# Minibinder design review: orotidine 5'-phosphate decarboxylase domain-containing protein

The target was an orotidine 5'-phosphate decarboxylase domain-containing protein from unclassified Candidatus Micrarchaeota.

Target sequence: MTRNWVIADNARVKTESLAGAAGVHFHAKSLKSLAALQKVASLGVPVEVHVLDRKPAELVHHFFLKNVTRITVHAEALRATAALQKIRDAGFEAGLAFRPPANPMVMRLYADLADCVLVVLDEAGFDGRAAEKVRVLREVFGKKVAVECASIGDLDSANAAGADEIACKPALFVKAAHESDSQ

Starting binder sequence: SEFRDTMRRLIRQYRKAGPGKKRKIVKKILKVWIKHFFPEFDSDDDDEYDDETDDFEEEDLNAMIALFNF

Predicted structure:
């Protein structure tokens, strides 16, 4: 069963948008995000922190907070391996995110260091390559595969490709529900 | 692509360089890499990259190569 996460990058998360969601997928660009993250974590739902910094190994320990369950760093970031080890050593699930041009086969090198892989889609959205990337990752990684969706069409594509988790902004979930109920 | 061609050229220069020149080439690699993947952190100030340059190891280069088949 696919689990849905609500994307947030500030403290203004409405509890109504969390109905049926596994929790919040919070975009943390830097330590400036910490105050907002703390407020979101105080809502009492699970939080996955998606660290967007180029040097996550120096930042991740600041995000070891109550209700945070996973901390995700980018494979393209400097010293991503060190960040993953720190996350796991602290008892959190470690996630590894790939930007669109990355080779998914490289996940073989991180398989013992990560609990989840995150496929990030660009504004072009689904074109079949995302589905192939998910299928490759399911084979070479063998653990949770998540997709960060950029548009409403991405939800169907990610689900059809067999993503275990989908992260999307709350407006996309509300819009998709209304279109499904049309009339 | 220009990014890929530039990275391949810098990696070749790094491998040919003696120890005294490697640091300057690493800084160039990092500037290109950060400009491409983390543009919000791009800077014209060379000092902004000193910490990353000093921490750079062969393992980091190998990860870059693996990610994009350089």
């Amino acid at each position: 069963m696919t689990r849905n996460w609500v994307i947030a990058d500030n403290a203004r998360v409405k509890t109504e948008s969390l109905a049926g969601a596994a929790g919040v997928h919070f975009h943390a660009k830097s330590l400036k995000s910490l105050a907002a993250l703390q407020k979101v974590a105080s809502l009492g739902v699970p939080v996955e922190v998606h660290v967007l910094d180029r040097k996550p190994a120096e930042l991740v320990h600041h995000f070891f907070l109550k209700n945070v369950t996973r901390i995700t760093v980018h494979a393209e970031a400097l010293r991503a391996t060190a960040a993953l080890q720190k996350i796991r050593d602290a008892g959190f699930e470690a996630g590894l995110a790939f930007r669109p041009p990355a080779n998914p086969m490289v996940m073989r090198l991180y398989a013992d260091l990560a609990d989840c892989v995150l496929v990030v889609l660009d504004e072009a959205g689904f074109d079949g390559r995302a589905a192939e990337k998910v299928r490759v990752l399911r084979e070479v990684f063998g653990k949770k595969v998540a997709v960060e969706c950029a548009s409403i069409g991405d939800l169907d594509s990610a689900n059809a490709a067999g993503a275990d988790e989908i992260a999307c902004k709350p407006a996309l979930f509300v819009k998709a529900a209304h279109e499904s109920d049309s009339q | 692509s220009e990014f890929r061609d530039t990275m391949r050229r810098l990696i070749r220069q790094y491998r040919k360089a003696g120890p005294g020149k490697k640091r300057k080439i690493v800084k160039k690699i990092l500037k290109v890499w950060i400009k491409h993947f983390f543009p919000e952190f791009d800077s014209d100030d060379d000092d902004e990259y000193d910490d990353e340059t000093d921490d750079f190891e062969e393992e980091d280069l190998n990860a870059m190569i693996a990610l994009f088949n350089f």

Nothing was measured in a lab: the structures were computed, and each mutation's effect was judged from the predicted interface.

## Round 1: E59Q

E59Q, in the binder's third helix, left predicted binding about level with the starting design, which was the first reference and remained so. Glu59 had only grazed target Thr81, and the uncharged glutamine found no consistent partner. The negative charge apparently contributed little here.

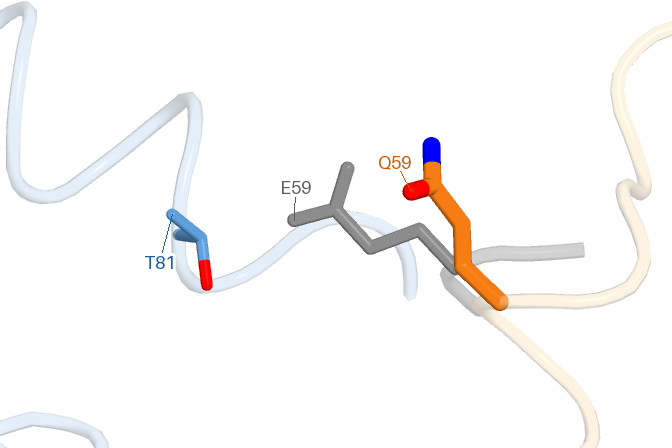
E59Q is shown near target Thr81, with the old side chain in gray, the new one in orange and the target in blue. The close-ups each come from a single predicted structure, whose polar contacts are dashed; the text goes by what most predictions agree on, which may be fewer bonds.

## Round 2: W33Y/F41Y

Pairing W33Y in the second helix with F41Y in the following loop made no clear difference to predicted binding, and neither was kept. Like the tryptophan, binder Tyr33 lay against target Glu76 and hydrogen-bonded to its backbone. Binder Tyr41 preserved the packing on target Asp53 and Arg54 while adding hydrogen bonds to Asp53 and the backbone of target Lys29. Such bonds often replace bonds to water, which may explain why the pair brought no gain.

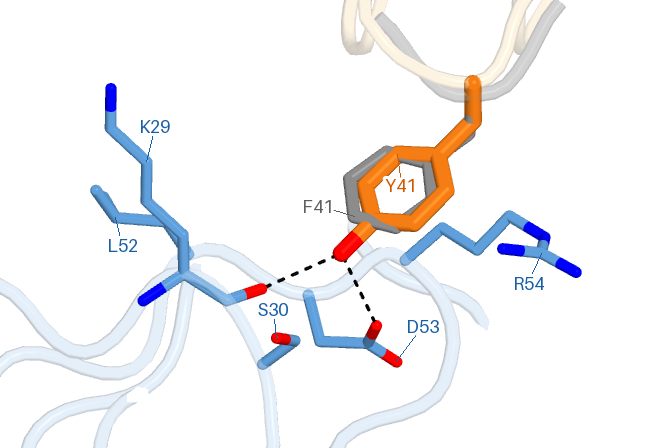
F41Y is shown with target Lys29, Ser30, Leu52, Asp53 and Arg54.

## Round 3: F38N

Predicted binding was far weaker with F38N, at the start of that loop, and the mutation was dropped. Phe38 had nestled against target Asp53, Arg54, Glu76 and Ala77, bridging two target loops. With asparagine, the binder could not be placed reliably. A small polar amide probably could not replace the broad surface of the ring.

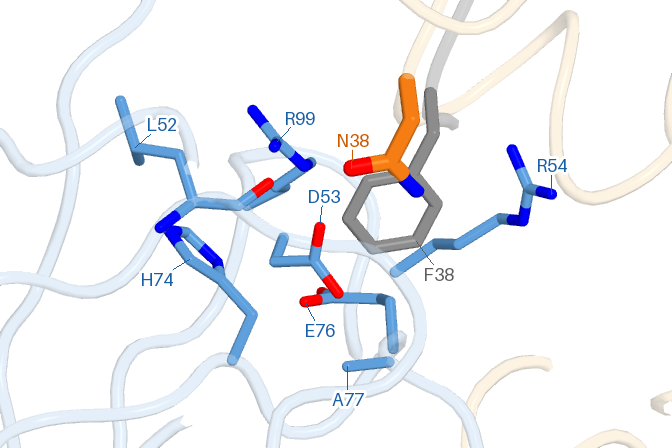
F38N is shown among target residues including Asp53, Arg54, Glu76 and Ala77.

## Round 4: W33I

W33I weakened predicted binding, so the reference stood. Isoleucine only brushed target Glu76, and its side chain could not supply the hydrogen bond that Trp33 had made to that residue's backbone. New packing by binder Ile34, Phe37 and Met64 did not make up the difference. Since tyrosine had been tolerated in round 2, position 33 seemed to prefer a ring bearing a hydrogen-bond donor.

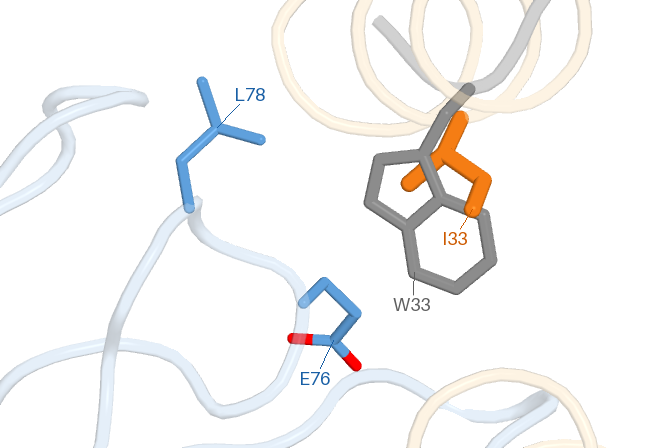
W33I is shown beside target Glu76 and Leu78.

## Round 5: F38L

F38L made predicted binding much weaker and was discarded. Where phenylalanine had spanned the target loops around Arg54 and Glu76, leucine gave no dependable bound arrangement. Leucine is also hydrophobic, so the result suggested that this site needed the size or flat face of an aromatic ring.

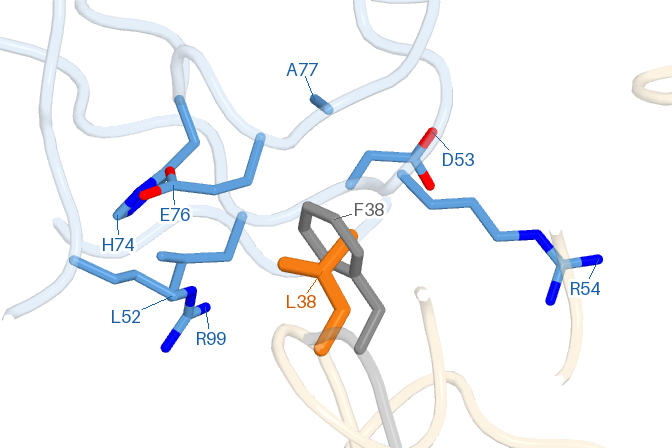
F38L is shown with surrounding target residues, including Asp53, Arg54, Glu76 and Ala77.

## Round 6: M64R/A66L

With M64R/A66L, both in the third helix, predicted binding was essentially unchanged, and the starting design remained the reference. Met64 had lightly touched target Leu78, whereas Arg64 hydrogen-bonded to the backbones of target Glu76 and Ala77. Leu66 only skimmed target Asn103, Val106 and Leu109, as alanine had. Elsewhere, binder Phe37 gained packing on target Pro101, while binder Leu30 left target Leu78 and binder Phe41 left target Asp53. These gains and losses may have cancelled.

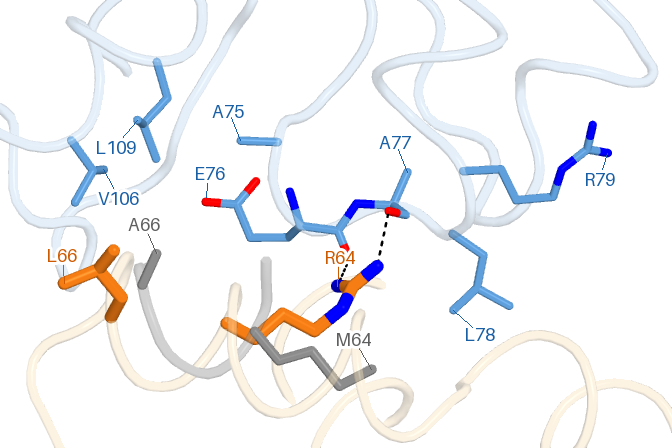
M64R/A66L is shown with target Ala75 through Arg79, Val106 and Leu109.

## Round 7: F38W/L67Y

F38W/L67Y strengthened predicted binding and became the reference. Binder Trp38 retained the phenylalanine's partners, reached target Leu52, His74 and Arg99, and hydrogen-bonded to the backbone of target Glu76. An indole offers both a wider face and an NH donor, which plausibly suited this site.

In the third helix, Leu67 had rested on target Ala75, Glu76, Phe98 and Val106, with a backbone hydrogen bond to target Asn103. Tyr67 instead packed against target Glu76 and Ala102 and hydrogen-bonded to Glu76. Because the mutations came together, neither could be credited alone.

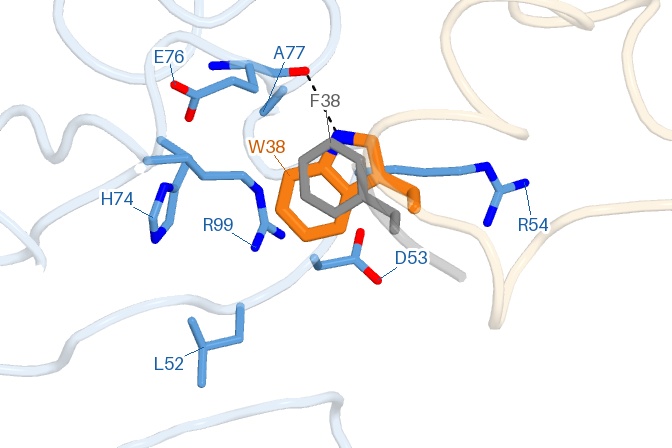
F38W is shown with target Leu52, Asp53, Arg54, His74, Glu76, Ala77 and Arg99.

## Round 8: F41R/E59D

Predicted binding held steady under F41R/E59D, which was not carried forward. Arg41 still lay against target Arg54, although this brought positive charges together, and the shorter Asp59 lost the hydrogen bond that Glu59 made to target Thr81 in the new reference. Gains elsewhere, including a salt bridge from binder Glu57 to target Arg79, may have offset those costs.

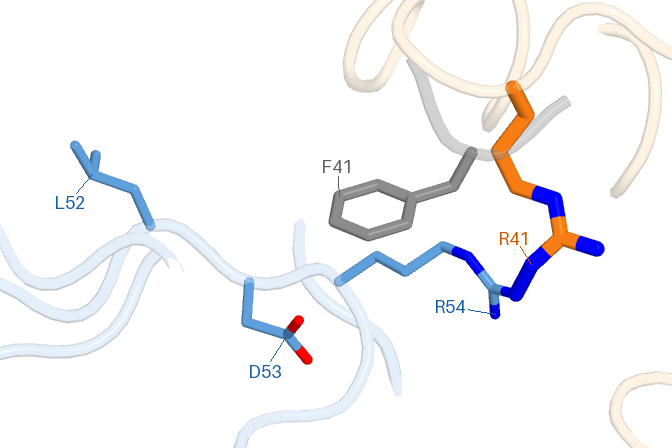
F41R is shown next to target Leu52, Asp53 and Arg54.

## Round 9: W38S/Y67R

W38S/Y67R gave far weaker predicted binding and was rejected. It removed the tryptophan that bridged the target's loops and the tyrosine that bonded to target Glu76, and no trustworthy complex emerged. Rounds 3 and 5 made the small serine a likely cause, but the arginine's share could not be separated.

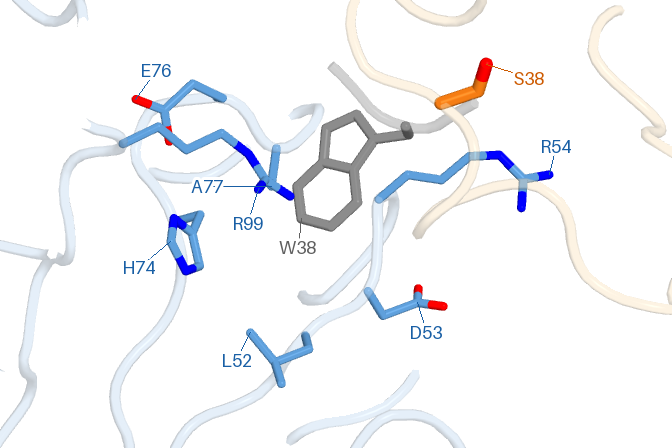
W38S is shown with the variant laid onto the earlier design's pose, near target residues including Arg54, His74, Glu76 and Arg99.

## Round 10: E52F/E57L

Combining E52F in the binder's loop with E57L in its third helix left predicted binding much the same, and the reference stayed. Phe52 gave up the glutamate's salt bridges to target Arg54 and Lys55 but packed against both and against target Leu78. Leu57 just reached target Arg79, where Glu57 had lacked a regular partner. Packing, along with new backbone hydrogen bonds involving binder Asp55 and Ala66, may have compensated for the lost charge pairs.

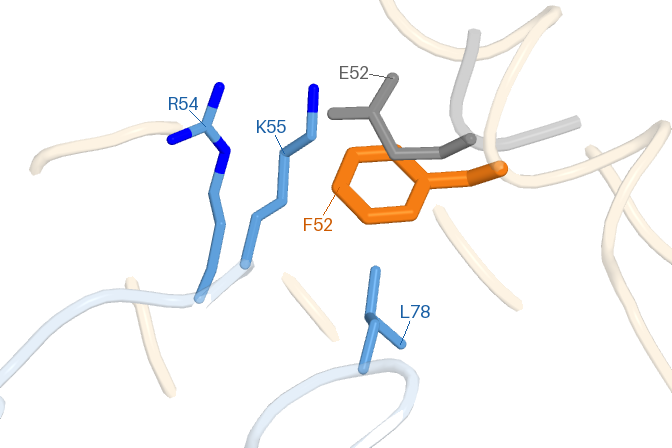
E52F is shown with target Arg54, Lys55 and Leu78.

## Round 11: E48G

The loop mutation E48G had little effect on predicted binding and was set aside. Neither glutamate nor glycine held a lasting contact with the target. Nearby, target Lys55 exchanged a salt bridge with binder Glu52 for one with binder Asp55, suggesting that this acidic stretch could pair with the target in several ways.

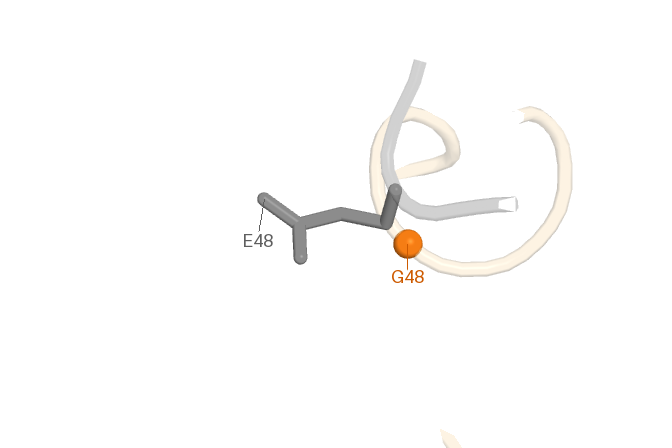
E48G is shown with no target residue close enough to be drawn.

## Round 12: F56Q

Predicted binding became stronger with F56Q in the third helix, and the mutation joined F38W/L67Y in the reference. Phe56 had made no sustained contact, whereas Gln56 lay against target Arg79. A flexible polar side chain may have suited that charged neighbor better.

Other contacts shifted too. Binder Glu48 gained a salt bridge to target Arg54 and a backbone hydrogen bond with target Lys55, while binder Glu52 lost contacts with those residues. Binder Phe37 also reached target Pro101, so part of the benefit may have been indirect.

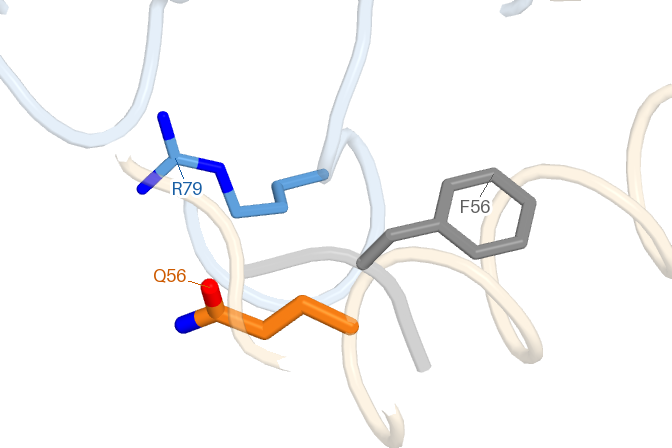
F56Q is shown beside target Arg79.

## Round 13: E48K

Reversing a charge with E48K left predicted binding comparable to the reference, and Glu48 was retained. Lysine lost both the salt bridge to target Arg54 and the backbone hydrogen bond with target Lys55, and settled on nothing else. Those contacts therefore seemed dispensable and were unlikely to explain the previous round's gain.

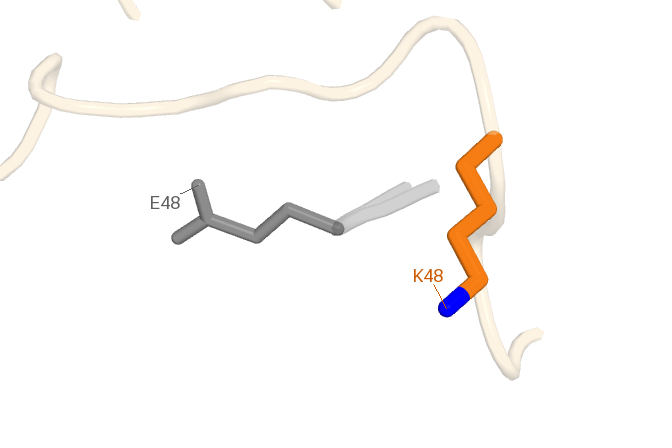
E48K is shown with the old binder laid onto the new pose and no target residue close enough to be drawn.

## Round 14: I34W/E52Y

Predicted binding weakened sharply with I34W/E52Y, and neither mutation was kept. In the second helix, Trp34 touched target Arg54 and Leu78, as isoleucine had. Binder Tyr52 traded a salt bridge with target Arg79 for packing on target Leu78 and Arg79.

Meanwhile, binder Trp38 lost its contact with target His74 and its hydrogen bond to the target Glu76 backbone, and binder Phe41 lost target Asp53. The bulky Trp34 may have displaced Trp38, although the tyrosine could also have contributed.

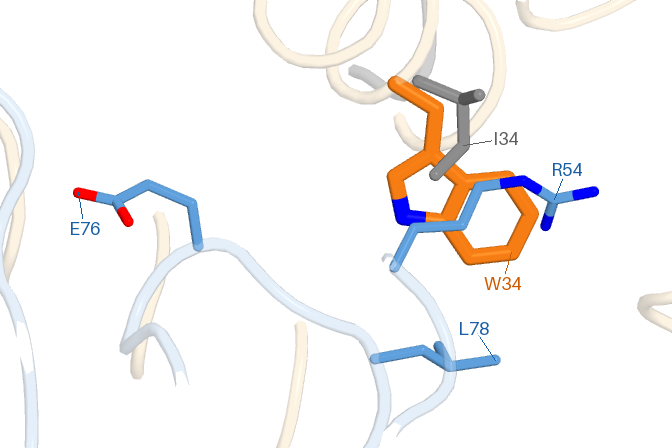
I34W is shown with target Arg54, Glu76 and Leu78.

## Round 15: W38F/F68Y

W38F/F68Y produced no appreciable change in predicted binding, so the reference stood. Phe38 returned to its original partners, giving up target Leu52, His74 and Arg99 and the hydrogen bond to target Glu76. Near the binder's C-terminus, Tyr68 rested on target Pro101 just as Phe68 had, and binder Tyr49 gained packing on target Leu78. Unless those changes masked a loss, having an aromatic ring at position 38 mattered more than tryptophan's extra contacts.

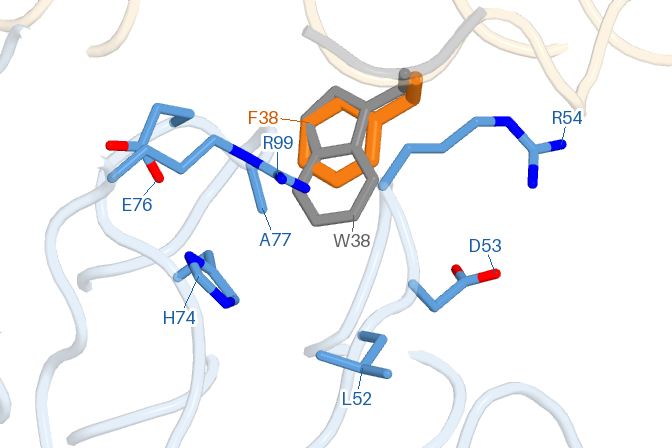
W38F is shown with target Leu52, Asp53, Arg54, His74, Glu76, Ala77 and Arg99.

## Round 16: W38D

With W38D, predicted binding was much weaker, and tryptophan stayed. Asp38 formed a salt bridge to target Arg54 but lost the indole's packing and hydrogen bond, and binder Phe41 again left target Asp53. A charge pair apparently could not replace the ring, particularly at a site also lined by the target's acidic Asp53 and Glu76.

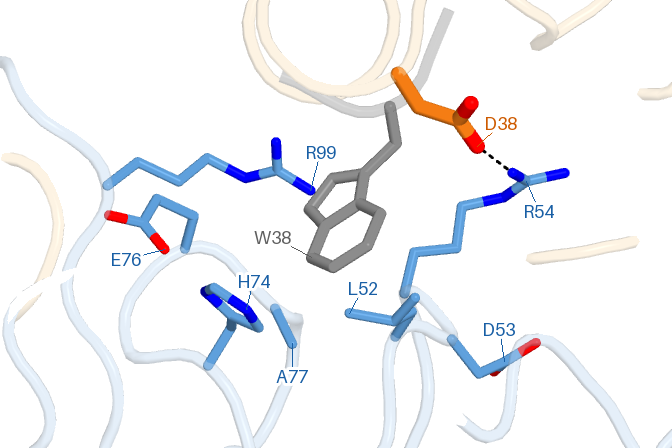
W38D is shown among target residues including Asp53, Arg54, Glu76 and Arg99.

## Round 17: E57L

E57L on its own made predicted binding stronger and entered the reference. Neither Glu57 nor Leu57 consistently touched the target, so direct contacts did not explain the result. Elsewhere, binder Tyr49 gained packing on target Lys55 and Leu78, and binder Ala66 on target Val106. Leucine may have steadied the very acidic third helix. Any such benefit seemed to depend on context, since E57L had brought no gain alongside E52F on the earlier reference in round 10.

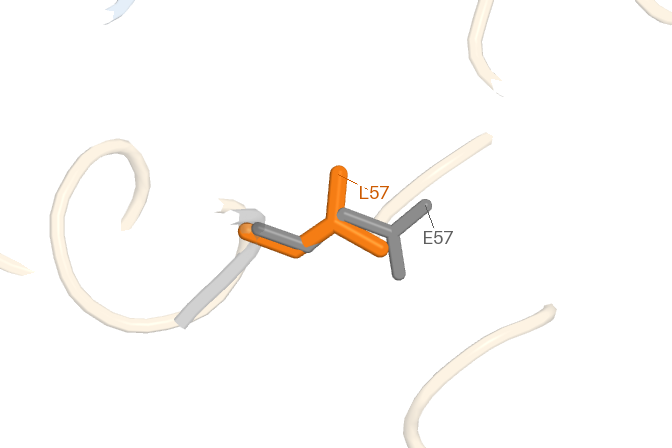
E57L is shown with no target residue near enough to be drawn.

## Final design: F38W/F56Q/E57L/L67Y

The best design was the reference from round 17, whose predicted binding was far stronger than that of the starting design. Its interface was modelled with confidence.

Final binder sequence: SEFRDTMRRLIRQYRKAGPGKKRKIVKKILKVWIKHFWPEFDSDDDDEYDDETDDQLEEDLNAMIAYFNF

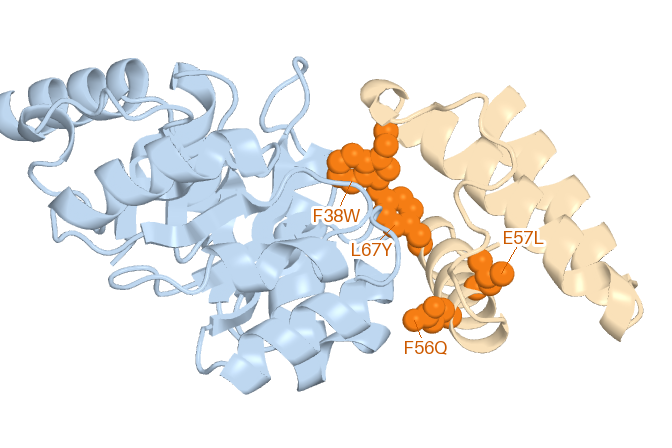
The whole final complex is shown with the target in pale blue, the binder in pale orange and the F38W/F56Q/E57L/L67Y side chains as orange spheres.

## What this target wants from a binder

Above all, the predictions favored an aromatic ring at binder position 38, set between the target loops carrying Arg54 and Glu76. Tryptophan and phenylalanine both served. Position 33 appeared to need a ring able to hydrogen-bond to the target Glu76 backbone, either tryptophan or tyrosine. Around them, binder Ile34 lay on target Arg54 and Leu78, and binder Phe37, which was never varied, covered target Glu76, Arg99 and Pro101.

In the binder's third helix, the predictions favored glutamine at 56, against target Arg79, and leucine at 57 in that background. Binder Tyr67 engaged target Glu76 and the loop from Pro101 to Asn103, though its benefit was never isolated. Binder positions 41, 48 and 59 tolerated the substitutions tried.

The predictions argued against leucine or small polar or acidic residues at position 38, isoleucine at 33, and the bulky I34W/E52Y pair. Peripheral salt bridges and hydrogen bonds often came and went with little effect, so the favored designs were those that preserved the aromatic packing around target Glu76.